# Shaping a minibinder against peptide-methionine (R)-S-oxide reductase

A site built mostly from loops, with aromatic rings lying among charged and polar groups, poses a problem of balance. A binder must cover nonpolar surface while offering partners to the polar groups it cuts off from water. Here the site belongs to a Bacteroidota peptide-methionine (R)-S-oxide reductase, an enzyme that repairs oxidized methionine, and the binder is a 76-residue miniprotein.

Target sequence: MKLKKLFFLLIAAICLQNFSACAQTKAEKPLTDLPPVIQNADEYNELEGTEANVILKKGTERPFTGAYHDFKGKGVFICKQCNLPLFRSKDKFNSGTGWPSFDDVIEGNVEELPDADGQRTEIVCSNCKGHLGHVFRGEGFTDKQTRHCANSASLDFVQQVSVKE

Starting binder sequence: MDYEEDLKGFKGKYRDLTELLKKPKKAKVFLLQGPNGHKEVNIIPEDGPEATPIPNVKSEEEAVEKVKKMFPELFE

Co-folded model of the target and the binder:
Amino acid sequence: MKLKKLFFLLIAAICLQNFSACAQTKAEKPLTDLPPVIQNADEYNELEGTEANVILKKGTERPFTGAYHDFKGKGVFICKQCNLPLFRSKDKFNSGTGWPSFDDVIEGNVEELPDADGQRTEIVCSNCKGHLGHVFRGEGFTDKQTRHCANSASLDFVQQVSVKE
Amino acid sequence: MDYEEDLKGFKGKYRDLTELLKKPKKAKVFLLQGPNGHKEVNIIPEDGPEATPIPNVKSEEEAVEKVKKMFPELFE
């Protein structure tokens, strides 16, 4: 009698632990494996060539030459200099231009500034202030009426995959 | 340097406006029309890796007008 009750309680405890472990531990790491955001400018990722010209000197890469203008990967675009998440792949759309285009941003992470040309609106990473490109409105590509036109040279991509379990 | 090489993957139409604009200083100017019909100007400097898009042009005439208005320093 006592031994059967102890065995039954042990099985129930094991099932509860396994159920909780399956629900919680599987979701923790592989879905979002993003590099840490770099807060200290002395520790920013090194930039070379086109990356430095775009991010630091506010250049625009030549159209159709960047990695992301027709890229279709699923995940998150992060700042090349500081790793701040900037755009989700679900907000990327085909503008038929030579640069990657997004109709929304990750909230709080992309800042809009008047461009020095007095006509356009610059977008920058809100953490490191690195140049991303420009935002245009009213073009009608999507219902959001907004095109964040970014340089691929300002971005890295972190793939996000569905976890089967 | 060779913008036409950069355009190899482009699935729309483009036209070189450089002569029509009377040879802007150290730059070439192209009018692009994407497959969805949107038109955009690309200003391509001869001596740098940079490019300048001017979006939302309705016609070649508007493209010419906007380039001259926004970037008068390209013309003598």
């Amino acid at each position: 009698m006592k031994l059967k009750k102890l065995f039954f309680l042990l099985i129930a405890a094991i099932c509860l632990q396994n159920f909780s472990a399956c629900a919680q531990t599987k979701a923790e790491k592989p879905l979002t494996d993003l590099p840490p955001v770099i807060q200290n400018a002395d520790e920013y990722n090194e930039l070379e060539g086109t990356e430095a010209n775009v991010i630091l000197k506010k250049g625009t890469e030549r159209p159709f030459t960047g990695a992301y203008h027709d890229f279709k990967g699923k995940g998150v675009f992060i700042c090349k200099q500081c790793n701040l998440p900037l755009f989700r792949s679900k907000d990327k759309f085909n503008s038929g231009t030579g640069w990657p285009s997004f109709d929304d941003v990750i909230e709080g992470n992309v800042e809009e500034l008047p461009d020095a040309d007095g006509q356009r609106t610059e977008i920058v990473c809100s953490n490191c202030k690195g140049h991303l490109g420009h935002v245009f409105r009213g073009e009608g590509f999507t219902d959001k009426q907004t095109r964040h036109c970014a340089n691929s040279a300002s971005l890295d991509f972190v793939q996000q995959v569905s976890v089967k379990e | 340097m060779d913008y036409e090489e950069d355009l190899k993957g482009f699935k729309g139409k483009y036209r070189d406006l450089t002569e029509l604009l009377k040879k802007p200083k150290k730059a070439k100017v192209f009018l692009l029309q994407g497959p969805n019909g949107h038109k955009e100007v690309n200003i391509i400097p001869e001596d740098g890796p940079e490019a300048t898009p001017i979006p939302n042009v309705k016609s070649e005439e508007e493209a010419v007008e906007k380039v001259k208005k926004m970037f008068p320093e390209l013309f003598e």

All structures and binding effects described here are computed predictions, not experimental measurements. Each variant carries an edit to the binder and is compared with the baseline, the best design so far. The starting design has no reliably predicted position on the target.

## N36Q

N36Q leaves predicted binding about the same. The edit lengthens an amide side chain in a binder loop by one methylene. Whereas N36 has no assignable contacts, Q36 grazes target N94 and F141, apparently too lightly to matter. The baseline keeps N36.

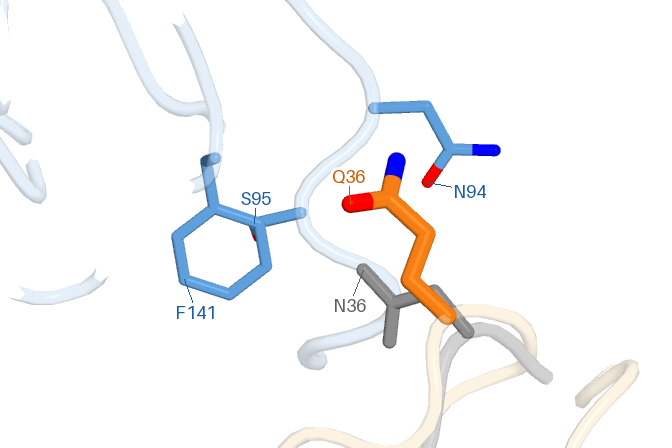
N36Q near target N94, S95 and F141, with the old side chain in gray, the new one in orange and target residues in blue. These views use one predicted model apiece and draw its polar contacts as dashes; the text goes by what most predictions agree on, which may be fewer bonds.

## P53W

P53W is predicted to be tolerated, with no real gain or loss. A large indole replaces proline in binder strand 4, but the binder cannot be placed reliably with either residue, so contacts offer no explanation. The edit is not kept.

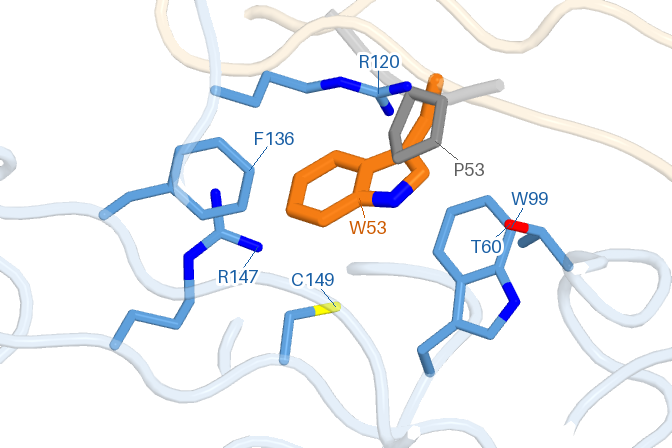
P53W with nearby target residues, including W99, R120 and F136.

## A51I

With A51I, computed binding goes down. Isoleucine adds branched, nonpolar bulk to strand 4 of the binder. The binding geometry is uncertain before and after, leaving the cause unknown, and A51 stays.

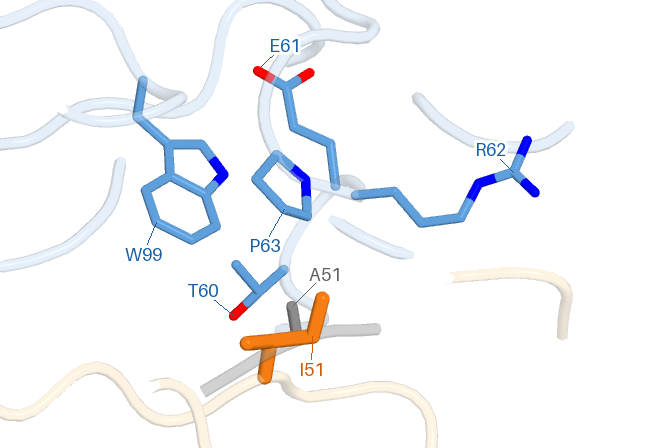
A51I beside target T60, E61, R62, P63 and W99.

## E40F

The E40F variant is predicted to bind more weakly. It trades a carboxylate in binder strand 3 for an uncharged aromatic ring. Neither design docks convincingly, so the loss cannot be traced to a particular contact. The baseline retains E40.

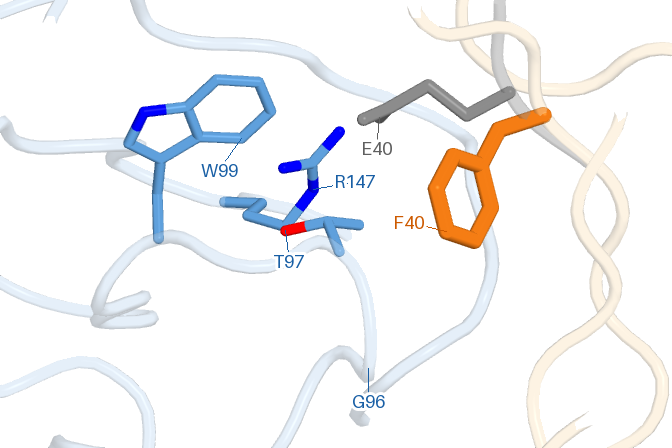
E40F with target G96, T97, W99 and R147.

## P55E

Predicted affinity is lower with P55E. Glutamate removes proline's backbone restraint from strand 4 and adds a negative charge. Without a dependable model of either complex, there is no telling which change matters. The edit is dropped.

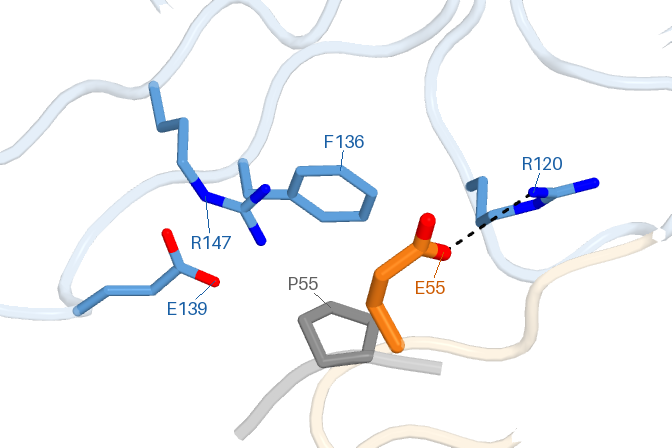
P55E among target R120, F136, E139 and R147.

## H38T

H38T is predicted to be damaging. It replaces an imidazole in binder strand 3 with a smaller, branched alcohol. Threonine generally suits strands, but the binder's placement remains unresolved and no contact accounts for the result. The starting design is still the baseline.

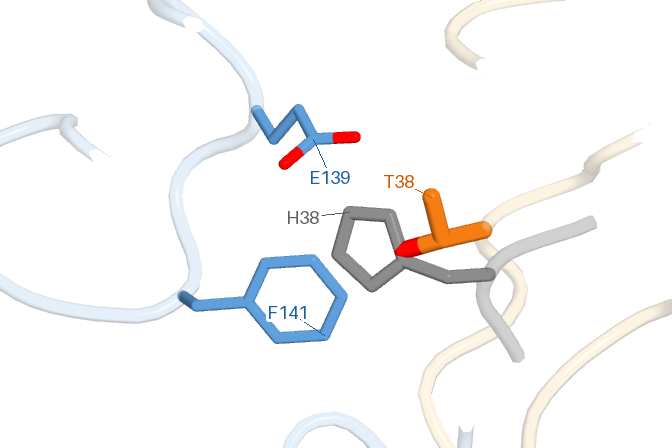
H38T next to target E139 and F141.

## E50G

Predicted binding is stronger with E50G, and the binder now has a definable position. Its loop residue G50 only brushes target T60, E61 and R62, so the benefit is probably indirect. Glycine may let the loop bend more easily, or losing the carboxylate may ease repulsion from target E61. This variant becomes the baseline.

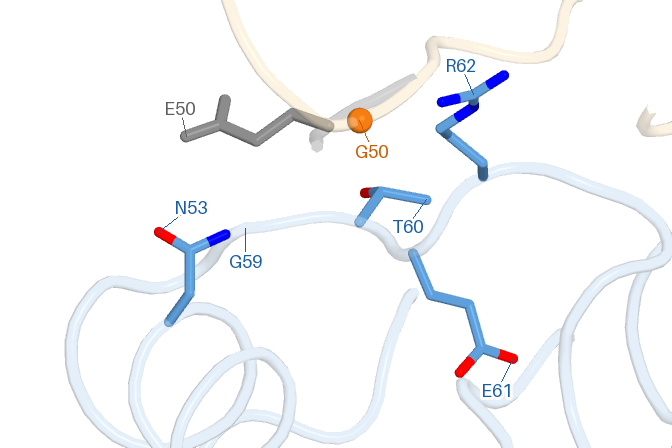
E50G alongside target N53, G59, T60, E61 and R62.

## E40Y

E40Y makes predicted binding far weaker. In the baseline, binder E40 rests against target T97 and forms a salt bridge with target R147. With tyrosine, the binder no longer has a reliable placement. A neutral phenol cannot replace the charge pairing, which is the likely cause and is consistent with the earlier E40F result. E40 is retained.

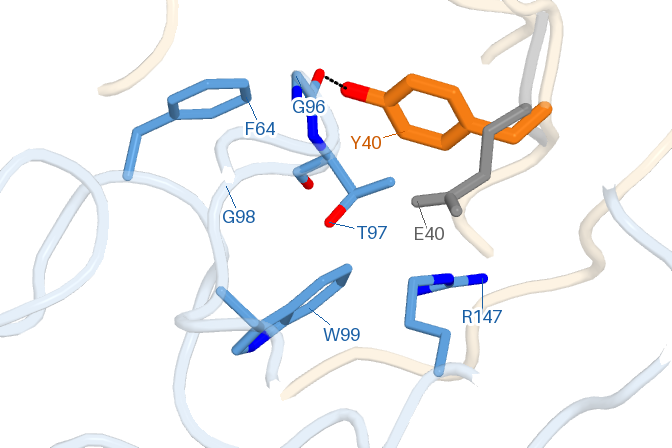
E40Y with surrounding target residues, including T97, W99 and R147.

## P53L

The P53L variant is predicted to bind more tightly. Binder P53 lies against target W99; leucine keeps that contact, reaches target F136 and makes a backbone hydrogen bond to target R120. Elsewhere, binder H38 gains contact with target E139.

A flexible aliphatic side chain plausibly fits these aromatic rings better than proline does. Tryptophan brings no gain at this position, perhaps because of its shape, although that variant also lacks E50G. P53L joins the baseline.

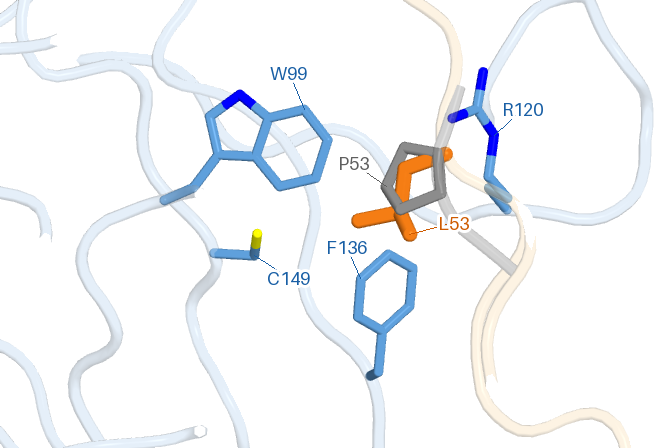
P53L with target W99, R120, F136 and C149.

## Y3V

Y3V lowers predicted affinity. In binder helix 1, Y3 sits against target P63, whereas valine merely skims target R62. Aromatic rings pair well with proline, and valine is probably too short to preserve that contact. The baseline keeps Y3.

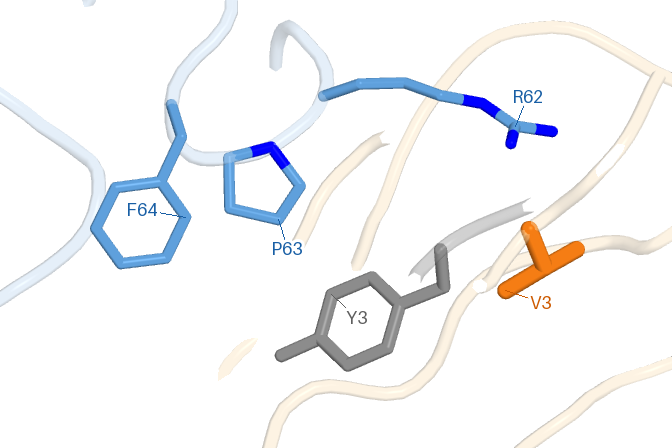
Y3V near target R62, P63 and F64.

## L32S

Computed binding goes down sharply with L32S. From binder strand 2, L32 presses against target F64, while serine makes no consistent target contact. Other packing disappears too: binder Y3 with target P63, binder E40 with target T97, and binder N42 with target W99. These scattered losses suggest that leucine both covers a nonpolar ring and helps seat the whole binder. The edit is discarded.

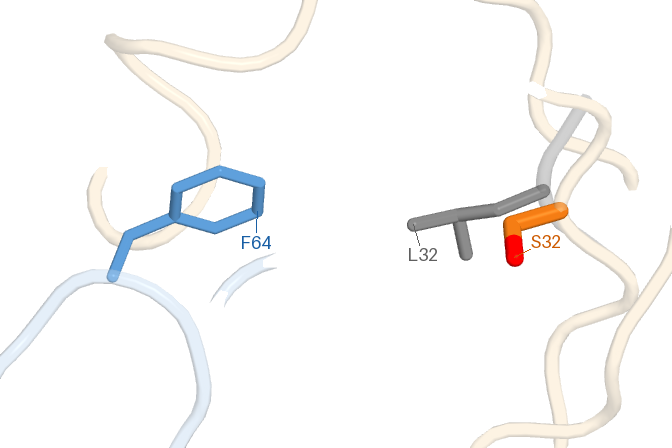
L32S beside target F64.

## P45E

P45E is predicted to be advantageous. Both proline and glutamate at this strand 3 position make only glancing contact with target R62, and no salt bridge appears. Nearby, binder N42 gains packing against target P63. Removing proline may let the strand settle differently, though the edited residue's own contacts do not explain the gain. P45E is carried forward with E50G and P53L.

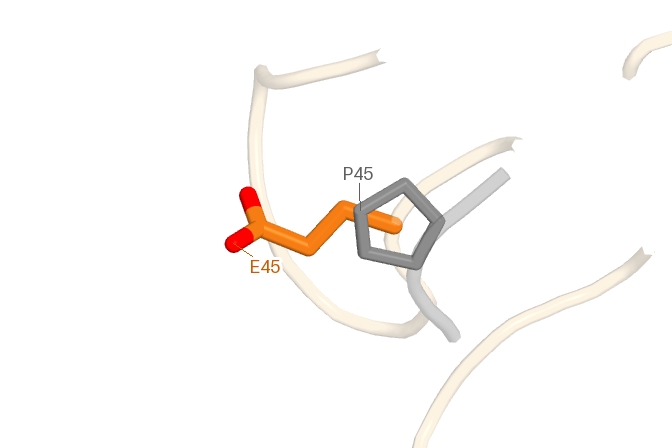
P45E, with no target residue close enough to be drawn.

## E40Y on the P45E/E50G/P53L baseline

On this baseline, E40Y again gives much lower predicted affinity. Binder E40 contacts target T97 and pairs with target R147, while the tyrosine variant has no trustworthy docked position. The intervening edits apparently cannot compensate for losing the charge pair, and E40 stays.

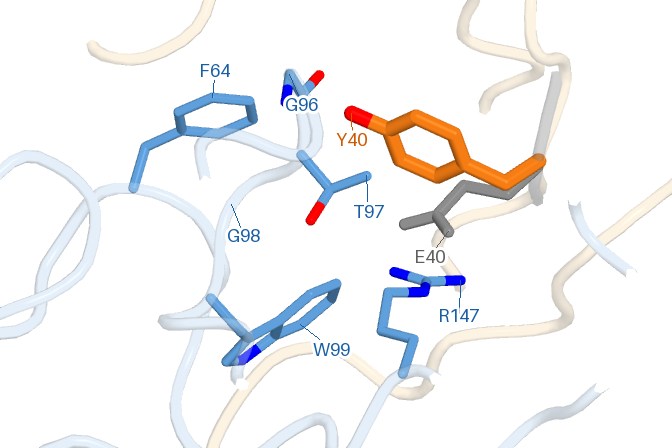
The E40Y variant laid onto the earlier design's pose, with target residues including T97, W99 and R147.

## D6Y

The D6Y variant is predicted to bind far more weakly. In binder helix 1, D6 lies against target T65, but tyrosine contacts target F64 instead. Binder L7 and F10 both lose their packing against F64, and binder M1 loses its packing against target R62. The new ring seems to compete for a surface that is already well covered, displacing its neighbors. D6 is kept.

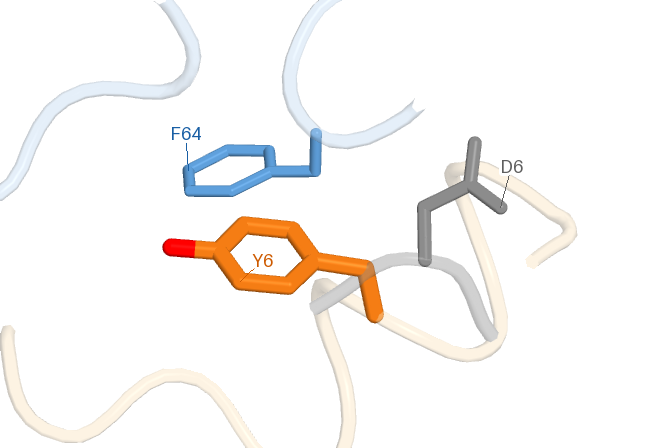
D6Y near target F64, with the old binder laid onto the new pose.

## G34T

Computed binding is essentially unchanged by G34T. In binder strand 2, glycine has only marginal contact with target G96, and threonine fits more closely against it. However, binder M1 no longer rests against target R62, so the gain and loss may cancel. The edit is not adopted.

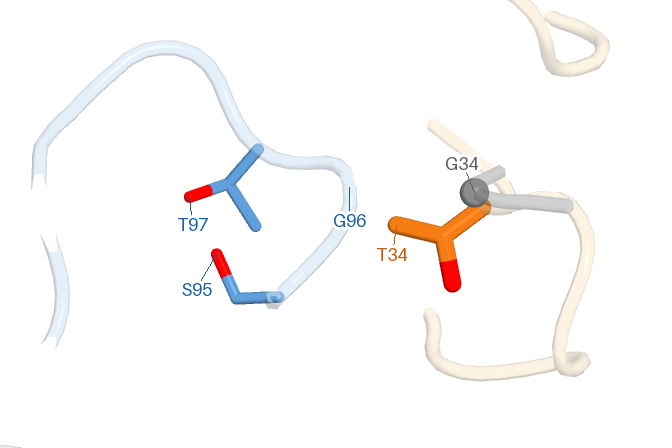
G34T beside target S95, G96 and T97.

## The resulting design

The best design carries P45E/E50G/P53L. Its predicted binding is far stronger than that of the starting design, and its interface is modelled with confidence.

Final binder sequence: MDYEEDLKGFKGKYRDLTELLKKPKKAKVFLLQGPNGHKEVNIIEEDGPGATLIPNVKSEEEAVEKVKKMFPELFE

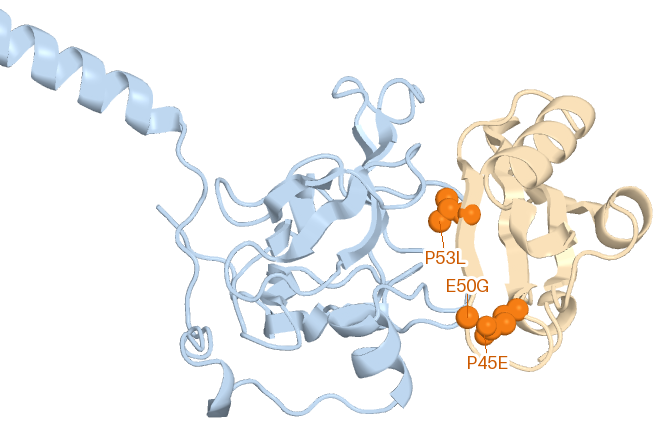
The whole final complex, with the target in pale blue, the binder in pale orange and the side chains changed by P45E/E50G/P53L as orange spheres.

## What this target wants from a binder

The predictions favor nonpolar cover for two patches on the target. At target P63 and F64, binder Y3, N42 and I44 meet the proline, while binder L7, F10 and L32 gather around the phenylalanine. The variants support an aromatic ring at binder position 3 and a substantial hydrophobic side chain at 32. At target W99 and F136, leucine at binder position 53 spans both rings, flanked by binder N42 and P55.

The clearest polar preference is for a carboxylate at binder position 40, opposite target R147. Binder H38, which lies against target F141 in the final model, is preferred to threonine. Hydrogen bonds also link the backbones of binder A51 and target T60, the backbone of binder M1 to target R62, and binder T52 and the L53 backbone to target R120. At the margins, the predictions favor glycine at binder position 50 and glutamate at 45, possibly through effects on backbone shape.

The changes to avoid in the binder, according to these models, are an aromatic residue at 40, a small polar residue at 32, and a bulky ring at 6 that intrudes on the packing around target F64. Valine at 3 is also disfavored, as are isoleucine at 51 and glutamate at 55, though the latter two are tested only in the starting design, whose placement is uncertain.